Biochemist: The target is an AsnC family transcriptional regulator from Actinomycetota: MDDLDRAILAQLRKDARTSISSIASDLKVARATVQHRITRLENDGTIVGYTVKVNPGSSSNVVRAIMSIATEGNTAKSVVTRLSSSPNVTAVHSTNGKWDLIADIQADSLEEFDKAINEIREMKEISSSETNLLLSTYAF

The starting nanobody, numbered sequentially along its chain, is: QVQLVESGGGLVQPGGRLRLSCAASGFTDIILYMQWYRQSPGTERELVAAIVMERPKTDYGDSVKGRFTISRDNAKTTVYLEMNSLKPEDTATYYCSAFTTRADYWGRGTQVTVSS

The two are predicted to dock like this:
């Protein structure tokens, strides 16, 4: 990935609906170059997909949290696999230090959240965990 | 010692009102939210109401929405359930729960009976 690829990605992160012509004009390159770069970035998996941001503060029921997880022995991979099957786990990160994993949690209600966290807390492979609610999110 | 102590249960006529209280003490973990659940014999425990301790966010079970209100005191040590327009189907043991950063805790429950 070179500097032109990074510049194209920065434009798409700002507005994924930006036209090829607009990107090409802003970056002072040919439209064909931009198109070929985007296609390659999609095909090689650098661009995983496109999505929409929806304001989570417009729903009073949405609950977001992070969950820090310490795993027993050499079990982190199996824990990641089990977490990936939960509809409430939107991402899992391996990390260093006291915790082995950090999971991003989202639920449409406190009741749904409660069930999701308790299922994770009951896993025998987890030696300890700590859950923190995300009270406000400042998106850029 | 972690404690959740419910009070305010009792016998009331249909259409009546009650106020339940839950006093939390002895917690070393941060309490994320507190809840009321209820259970009648032969049924599963169901969510009645929940309140997040750090912001004014509440959740209610469908069967009590508009009739029950969860609130807390300014010191965040006691949670209340105001129950209005009570019906016989509200008869249950009402349990207080505290969901913390590390675990959940349950009170012993208080009985509410709605009968003429």
């Amino acid at each position: 990935m070179d500097d032109l690829d990074r510049a194209i990605l920065a434009q798409l992160r700002k507005d994924a609906r930006t036209s090829i012509s607009s990107i090409a004009s802003d970056l002072k390159v040919a439209r064909a170059t931009v198109q070929h770069r985007i296609t390659r970035l999609e095909n090689d998996g650098t661009i995983v997909g496109y999505t929409v941001k929806v304001n989570p503060g417009s729903s009073s029921n949405v609950v977001r949290a992070i969950m820090s997880i310490a795993t027993e022995g050499n079990t982190a991979k199996s824990v990641v696999t089990r977490l990936s099957s939960s509809p409430n786990v939107t991402a899992v990160h391996s990390t260093n230090g006291k915790w082995d994993l950090i999971a991003d949690i989202q639920a449409d209600s406190l009741e749904e959240f409660d069930k999701a966290i308790n299922e994770i807390r009951e896993m025998k492979e987890i030696s300890s965990s700590e859950t923190n609610l995300l009270l406000s999110t400042y998106a850029f | 010692q972690v404690q959740l102590v419910e009070s305010g249960g009792g016998l009331v006529q249909p259409g009546g009102r009650l106020r339940l209280s839950c006093a939390a003490s002895g917690f070393t973990d941060i309490i994320l939210y507190m809840q009321w659940y209820r259970q009648s014999p032969g049924t599963e425990r169901e969510l009645v109401a929940a309140i997040v301790m750090e912001r004014p966010k509440t959740d209610y079970g469908d069967s009590v929405k508009g009739r029950f209100t969860i609130s807390r005191d300014n010191a965040k040590t006691t949670v209340y359930l105001e129950m209005n327009s009570l019906k016989p189907e509200d008869t249950a043991t009402y349990y207080c729960s505290a969901f913390t950063t590390r675990a959940d805790y349950w009170g012993r429950g208080t009985q509410v009976t709605v009968s003429s």

Structural biologist: All structures and binding effects here come from computed models of the complex, not from measurements.

Biochemist: What does T100D do in the nanobody's CDR3?

Structural biologist: Thr100 hydrogen-bonds through its backbone to the target's Arg121. Aspartate is predicted to impair binding severely. The variant cannot be placed reliably on the target, so no contacts explain the loss. The starting design remains our template.

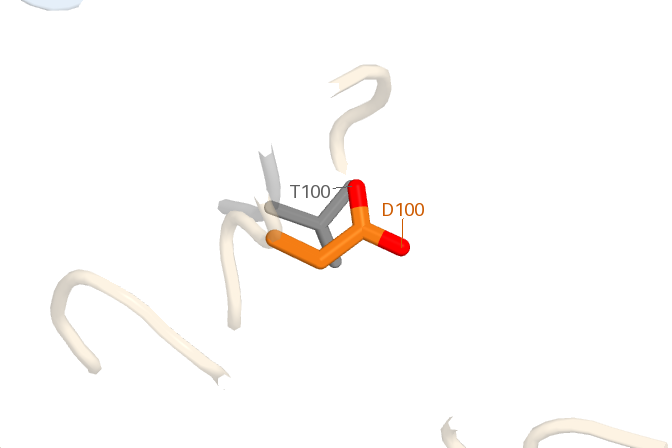
T100D is shown with the old side chain gray and the new one orange; target residues, blue in other close-ups, are too distant to appear. These views use one predicted model apiece and draw its polar contacts as dashes; only those that persist from model to model count as bonds in the text.

Biochemist: And R102Y, in the same loop?

Structural biologist: Arg102 forms a salt bridge with the target's Glu130 but lies near its positively charged Lys98. Predicted binding is essentially unchanged, so arginine stays. Tyrosine rests against target Ser129 and Glu130 and hydrogen-bonds to the latter, while binder Val52 gains contact with target Leu133. Losing both an attraction and a repulsion may roughly balance out.

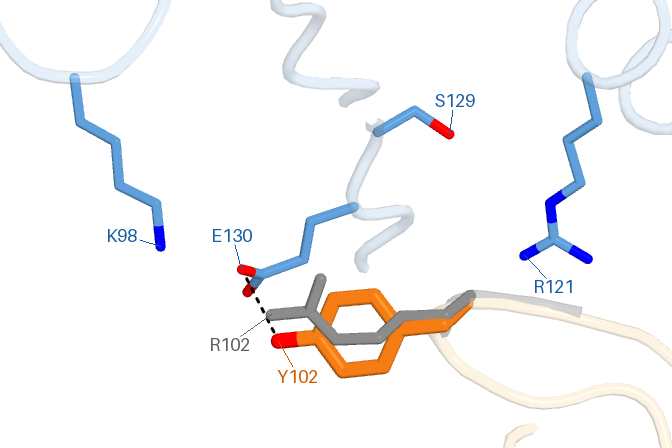
R102Y is shown with target Lys98, Arg121, Ser129 and Glu130.

Biochemist: What about L32F, A103G and D104T together?

Structural biologist: In CDR1, Leu32 lies against target Thr131 and Leu133. In CDR3, Ala103's backbone hydrogen-bonds to target Arg121, and Asp104 sits near the like-charged target Asp114. The combination is predicted to impair binding greatly and is dropped. No dependable arrangement emerges, and I cannot single out one mutation.

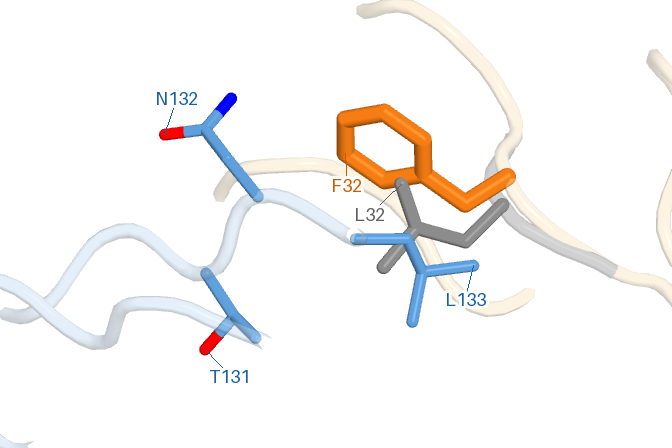
L32F is shown with target Thr131, Asn132 and Leu133.

Biochemist: How does D59W fare in CDR2?

Structural biologist: Asp59 touches the target's Leu110 and hydrogen-bonds to its backbone. Tryptophan is predicted to impair binding, so aspartate stays. The ring reaches target Val63 and Leu110, but the hydrogen bond disappears. Binder Ala50 and Val52 also lose Leu110, and binder Thr101 stops packing against target Thr131. The bulk probably disturbs the surrounding fit.

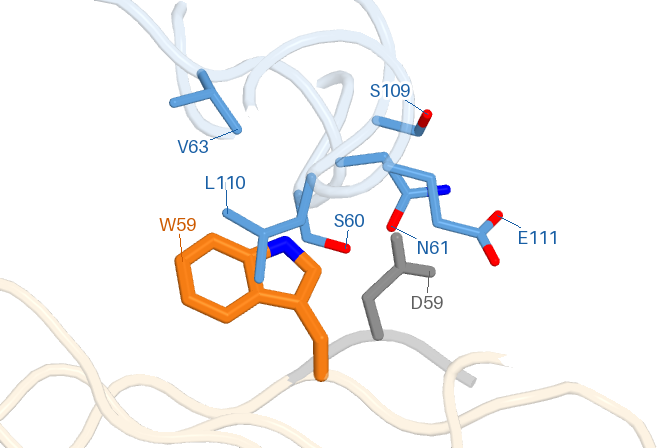
D59W is shown with target residues including Val63, Leu110 and Glu111.

Biochemist: And R55Q, also in CDR2?

Structural biologist: Arg55 leans on the target's Leu135, in a loop, and hydrogen-bonds to its backbone. This mutation is predicted to improve binding, and the variant becomes the template. Glutamine keeps both interactions, so the contacts don't explain the gain. Perhaps a shorter, neutral side chain is more comfortable beside leucine.

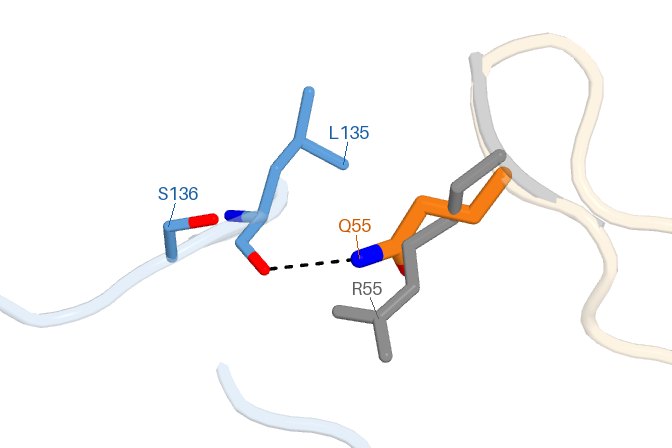
R55Q is shown with target Leu135 and Ser136.

Biochemist: What happens with V52F, K57M and R102Q?

Structural biologist: In this template's CDR2, Val52 touches target Leu110, and Lys57 hydrogen-bonds to the backbone of target Asn61 and Val62. Arg102's backbone bonds to target Arg121. Together the mutations are predicted to impair binding, and none is kept. Phe52 spreads across target Val63, Leu110 and Leu133, Met57 merely rests on Asn61, and Gln102 grazes target Arg121 and Ser129. Methionine's inability to replace lysine's hydrogen bonds may contribute, though its effect isn't isolated.

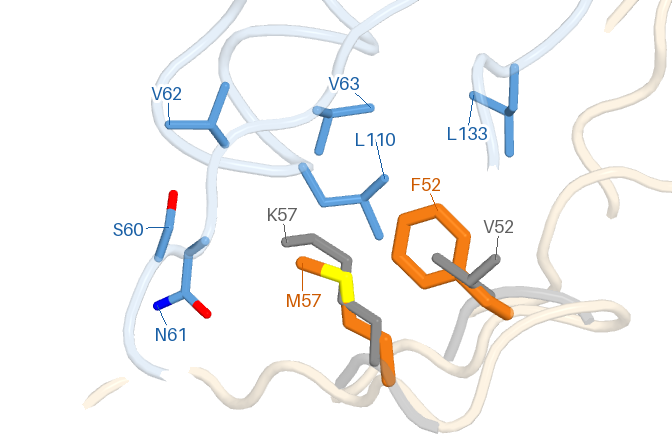
K57M and V52F are shown with target residues including Asn61, Val62, Val63, Leu110 and Leu133.

Biochemist: What about T101Y in CDR3?

Structural biologist: Thr101 nestles against Thr131 on a target strand, pairing with it backbone to backbone, and its main chain also bonds to target Arg121. Tyrosine is predicted to impair binding sharply and is discarded. The complex has no trustworthy geometry; possibly the large ring keeps the two backbones apart.

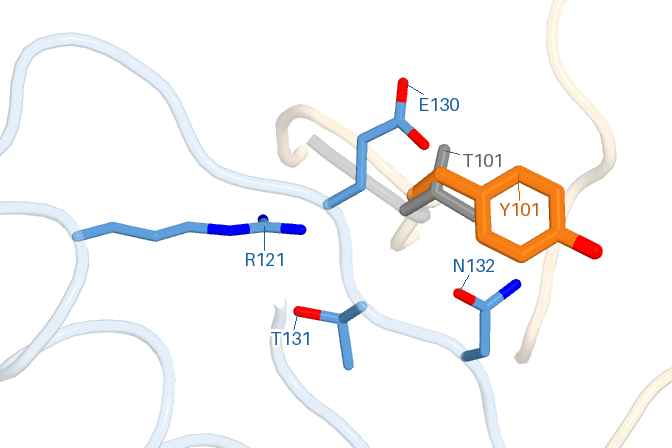
T101Y is shown with target Arg121, Glu130, Thr131 and Asn132.

Biochemist: And Y33W in CDR1?

Structural biologist: Tyr33 sits on a target helix, contacting Leu110 and Phe113 and hydrogen-bonding to Asp114. The swap is predicted to impair binding, so the template stands. Tryptophan touches all three plus target Leu133, but lacks that hydrogen bond, and binder Lys57 loses its bond to target Asn61. The larger ring may shift the nanobody's seating.

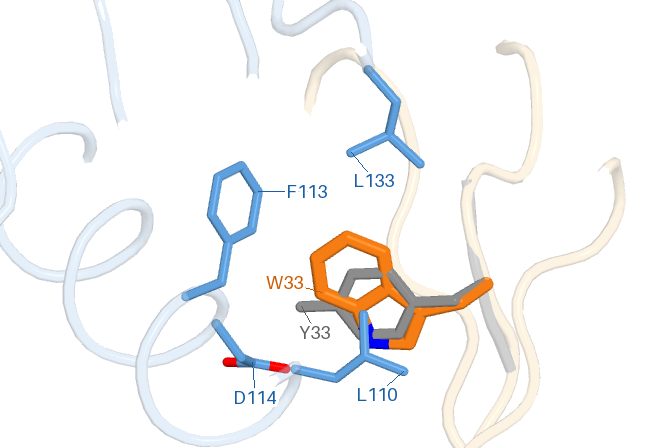
Y33W is shown with target Leu110, Phe113, Asp114 and Leu133.

Biochemist: How about combining Y33E, V52W and A103M?

Structural biologist: Tyr33 has those same helix contacts, Val52 shares target Leu110, and Ala103 is the CDR3 residue whose backbone meets target Arg121 in the starting design. This variant is predicted to impair binding heavily and is set aside, with no reliable placement. Glutamate near the target's hydrophobic patch and acidic Asp114 looks unfavorable, but either bulky replacement could also be responsible.

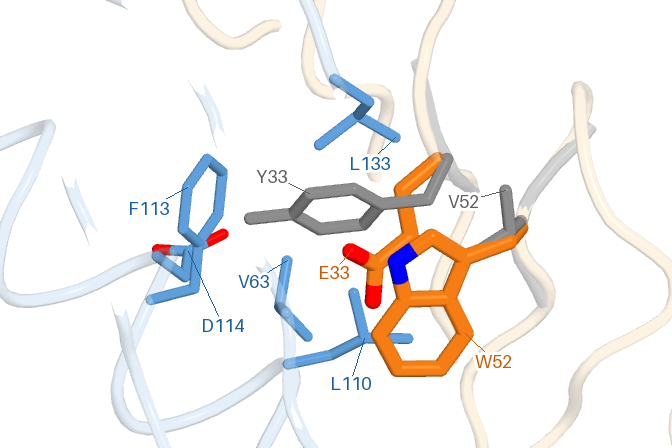
Y33E and V52W are laid onto the template's pose, with target Val63, Leu110, Phe113, Asp114 and Leu133.

Biochemist: What does Y33F do?

Structural biologist: It removes the hydroxyl from Tyr33, which bonds to target Asp114 while its ring covers target Leu110 and Phe113. Phenylalanine is predicted to improve binding and joins the template. The ring keeps both hydrophobic contacts, and binder Phe99 now reaches Phe113 too. The hydrogen bond thus seems dispensable, which suggests that tryptophan's problem is size or shape.

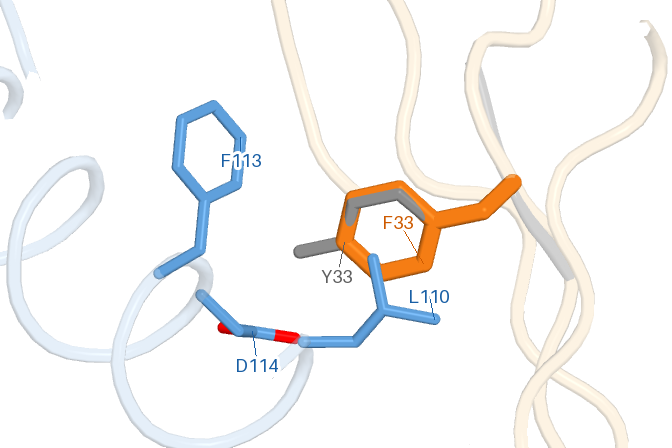
Y33F is shown with target Leu110, Phe113 and Asp114.

Biochemist: And I30T, K57R and D104S together?

Structural biologist: Ile30, in CDR1, has no consistent target contact. Lys57 here bonds to the backbone of target Ser60 and Val62. Asp104 hydrogen-bonds to target Asn118 and forms a salt bridge with Arg121, but lies near Asp114 on the same helix. The trio is predicted to improve binding, and all three carry forward.

Thr30 still makes no steady contact. Arg57 bonds to the backbone of target Asn61 and Val62 and lies against Asn61 and Leu110. Ser104 keeps the Asn118 bond, shedding both salt bridge and repulsion. Binder Ala103 regains its bond to Arg121, while binder Glu54 and Thr101 lose some packing. Arginine's reach and relief of the charge conflict are both plausible, inseparable explanations.

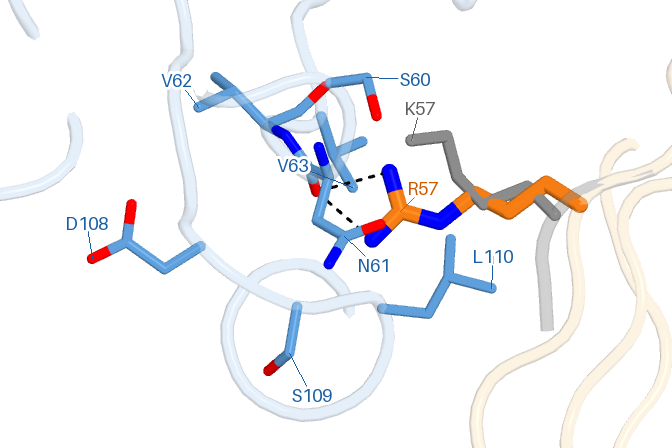
K57R is shown with target residues including Ser60, Asn61, Val62 and Leu110.

Biochemist: What does F33W do on this template?

Structural biologist: Phe33 contacts target Leu110, Phe113 and Asp114. Tryptophan is again predicted to impair binding, so phenylalanine stays. The new ring adds target Leu133, but binder Arg57 loses its bond to target Val62 and its contact with Leu110. Both tryptophan variants loosen position 57, suggesting that extra bulk here unsettles CDR2.

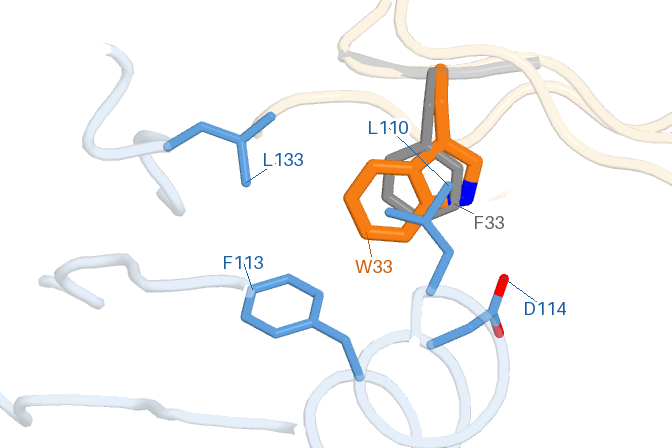
F33W is shown with target Leu110, Phe113, Asp114 and Leu133.

Biochemist: And R102N?

Structural biologist: Arg102 pairs with target Glu130, near target Lys98. Asparagine is predicted to leave binding about the same and isn't adopted. It hydrogen-bonds to the backbone of target Ser129, and its own backbone bonds to target Arg121. As with tyrosine, the salt bridge appears replaceable.

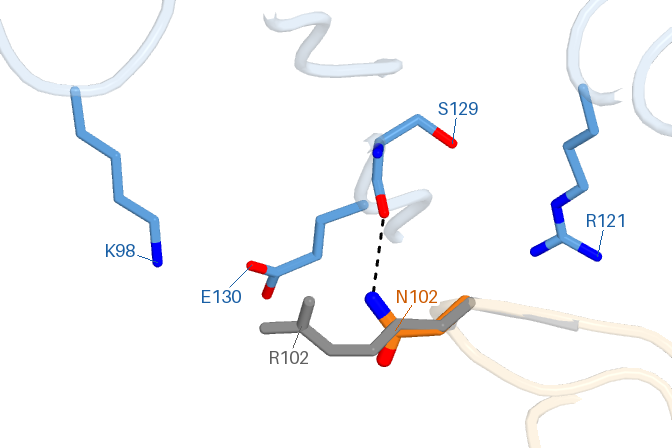
R102N is shown with target Lys98, Arg121, Ser129 and Glu130.

Biochemist: What about L32M, D59N and T100S?

Structural biologist: Leu32 touches target Thr131 and Leu133, Asp59 contacts target Leu110 and bonds to its backbone, and Thr100's backbone bonds to target Arg121. These mutations are predicted to impair binding greatly, leaving the template unchanged. Met32 adds target Phe113 and Asn132, and Ser100 keeps its bond. Asn59 still touches Leu110 but loses the hydrogen bond, and binder Arg57 slips off Leu110. That missing bond echoes D59W, although the blame could be shared.

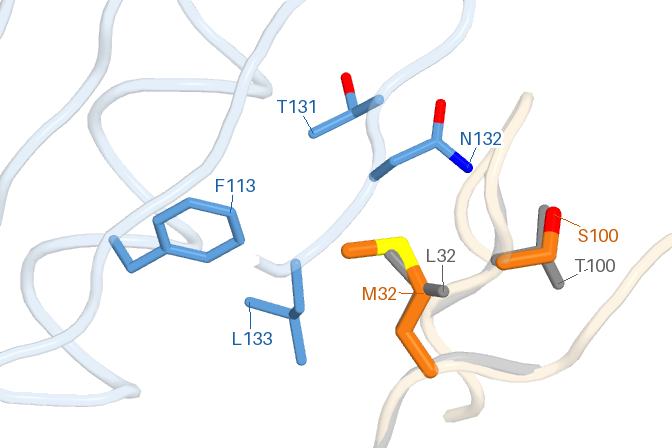
L32M and T100S are shown with target Phe113, Thr131, Asn132 and Leu133.

Biochemist: And A103G alone?

Structural biologist: Ala103 bonds through its backbone to target Arg121. Predicted binding hardly moves, and alanine is retained. Glycine preserves that bond, which needs no side chain, although binder Arg57 loses its hold on target Val62 and Leu110. Those losses alone therefore may not explain F33W. The result also points toward L32F or D104T in the earlier triple, albeit on a different template.

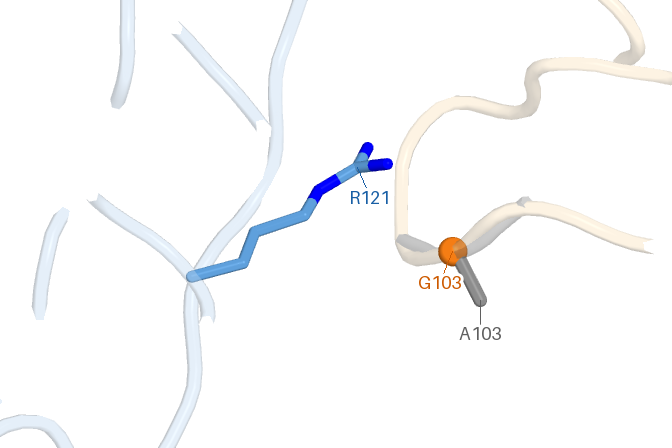
A103G is shown with target Arg121.

Biochemist: Which design comes out best overall?

Structural biologist: The template carrying I30T, Y33F, R55Q, K57R and D104S. Together they are predicted to improve binding greatly over the start, with a confidently modelled interface. Its sequence is: QVQLVESGGGLVQPGGRLRLSCAASGFTDTILFMQWYRQSPGTERELVAAIVMEQPRTDYGDSVKGRFTISRDNAKTTVYLEMNSLKPEDTATYYCSAFTTRASYWGRGTQVTVSS

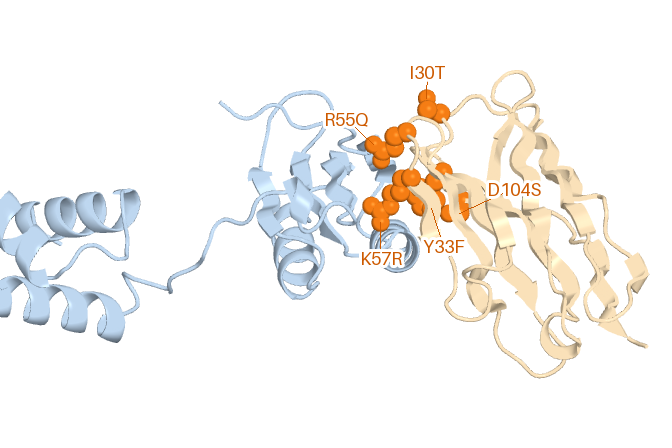
The whole final complex is shown with the target pale blue, the nanobody pale orange and side chains that differ from the start as orange spheres.

Biochemist: So what does this target want from a binder?

Structural biologist: The predictions favor snug hydrophobic cover for the target helix bearing Leu110, Phe113 and Ile117, supplied by binder Phe33, Ala50, Val52 and Phe99, with Leu32 on the nearby target strand. At position 33, phenylalanine is preferred to tyrosine or tryptophan.

Around that core, they favor hydrogen bonds to the target's backbone: neutral glutamine at 55, a long donor such as arginine at 57, aspartate at 59, and the main chain of a compact Thr101. CDR3's backbone holds target Arg121, and a small, neutral Ser104 appears to suit target Asn118, though Ser104 and Arg57 are supported only as part of a combination. Position 102 tolerates tyrosine or asparagine, and 103 accepts glycine.

The models argue against tryptophan at 33 or 59, aspartate at 100 and tyrosine at 101. A larger side chain that touches more of this target does not necessarily improve predicted binding.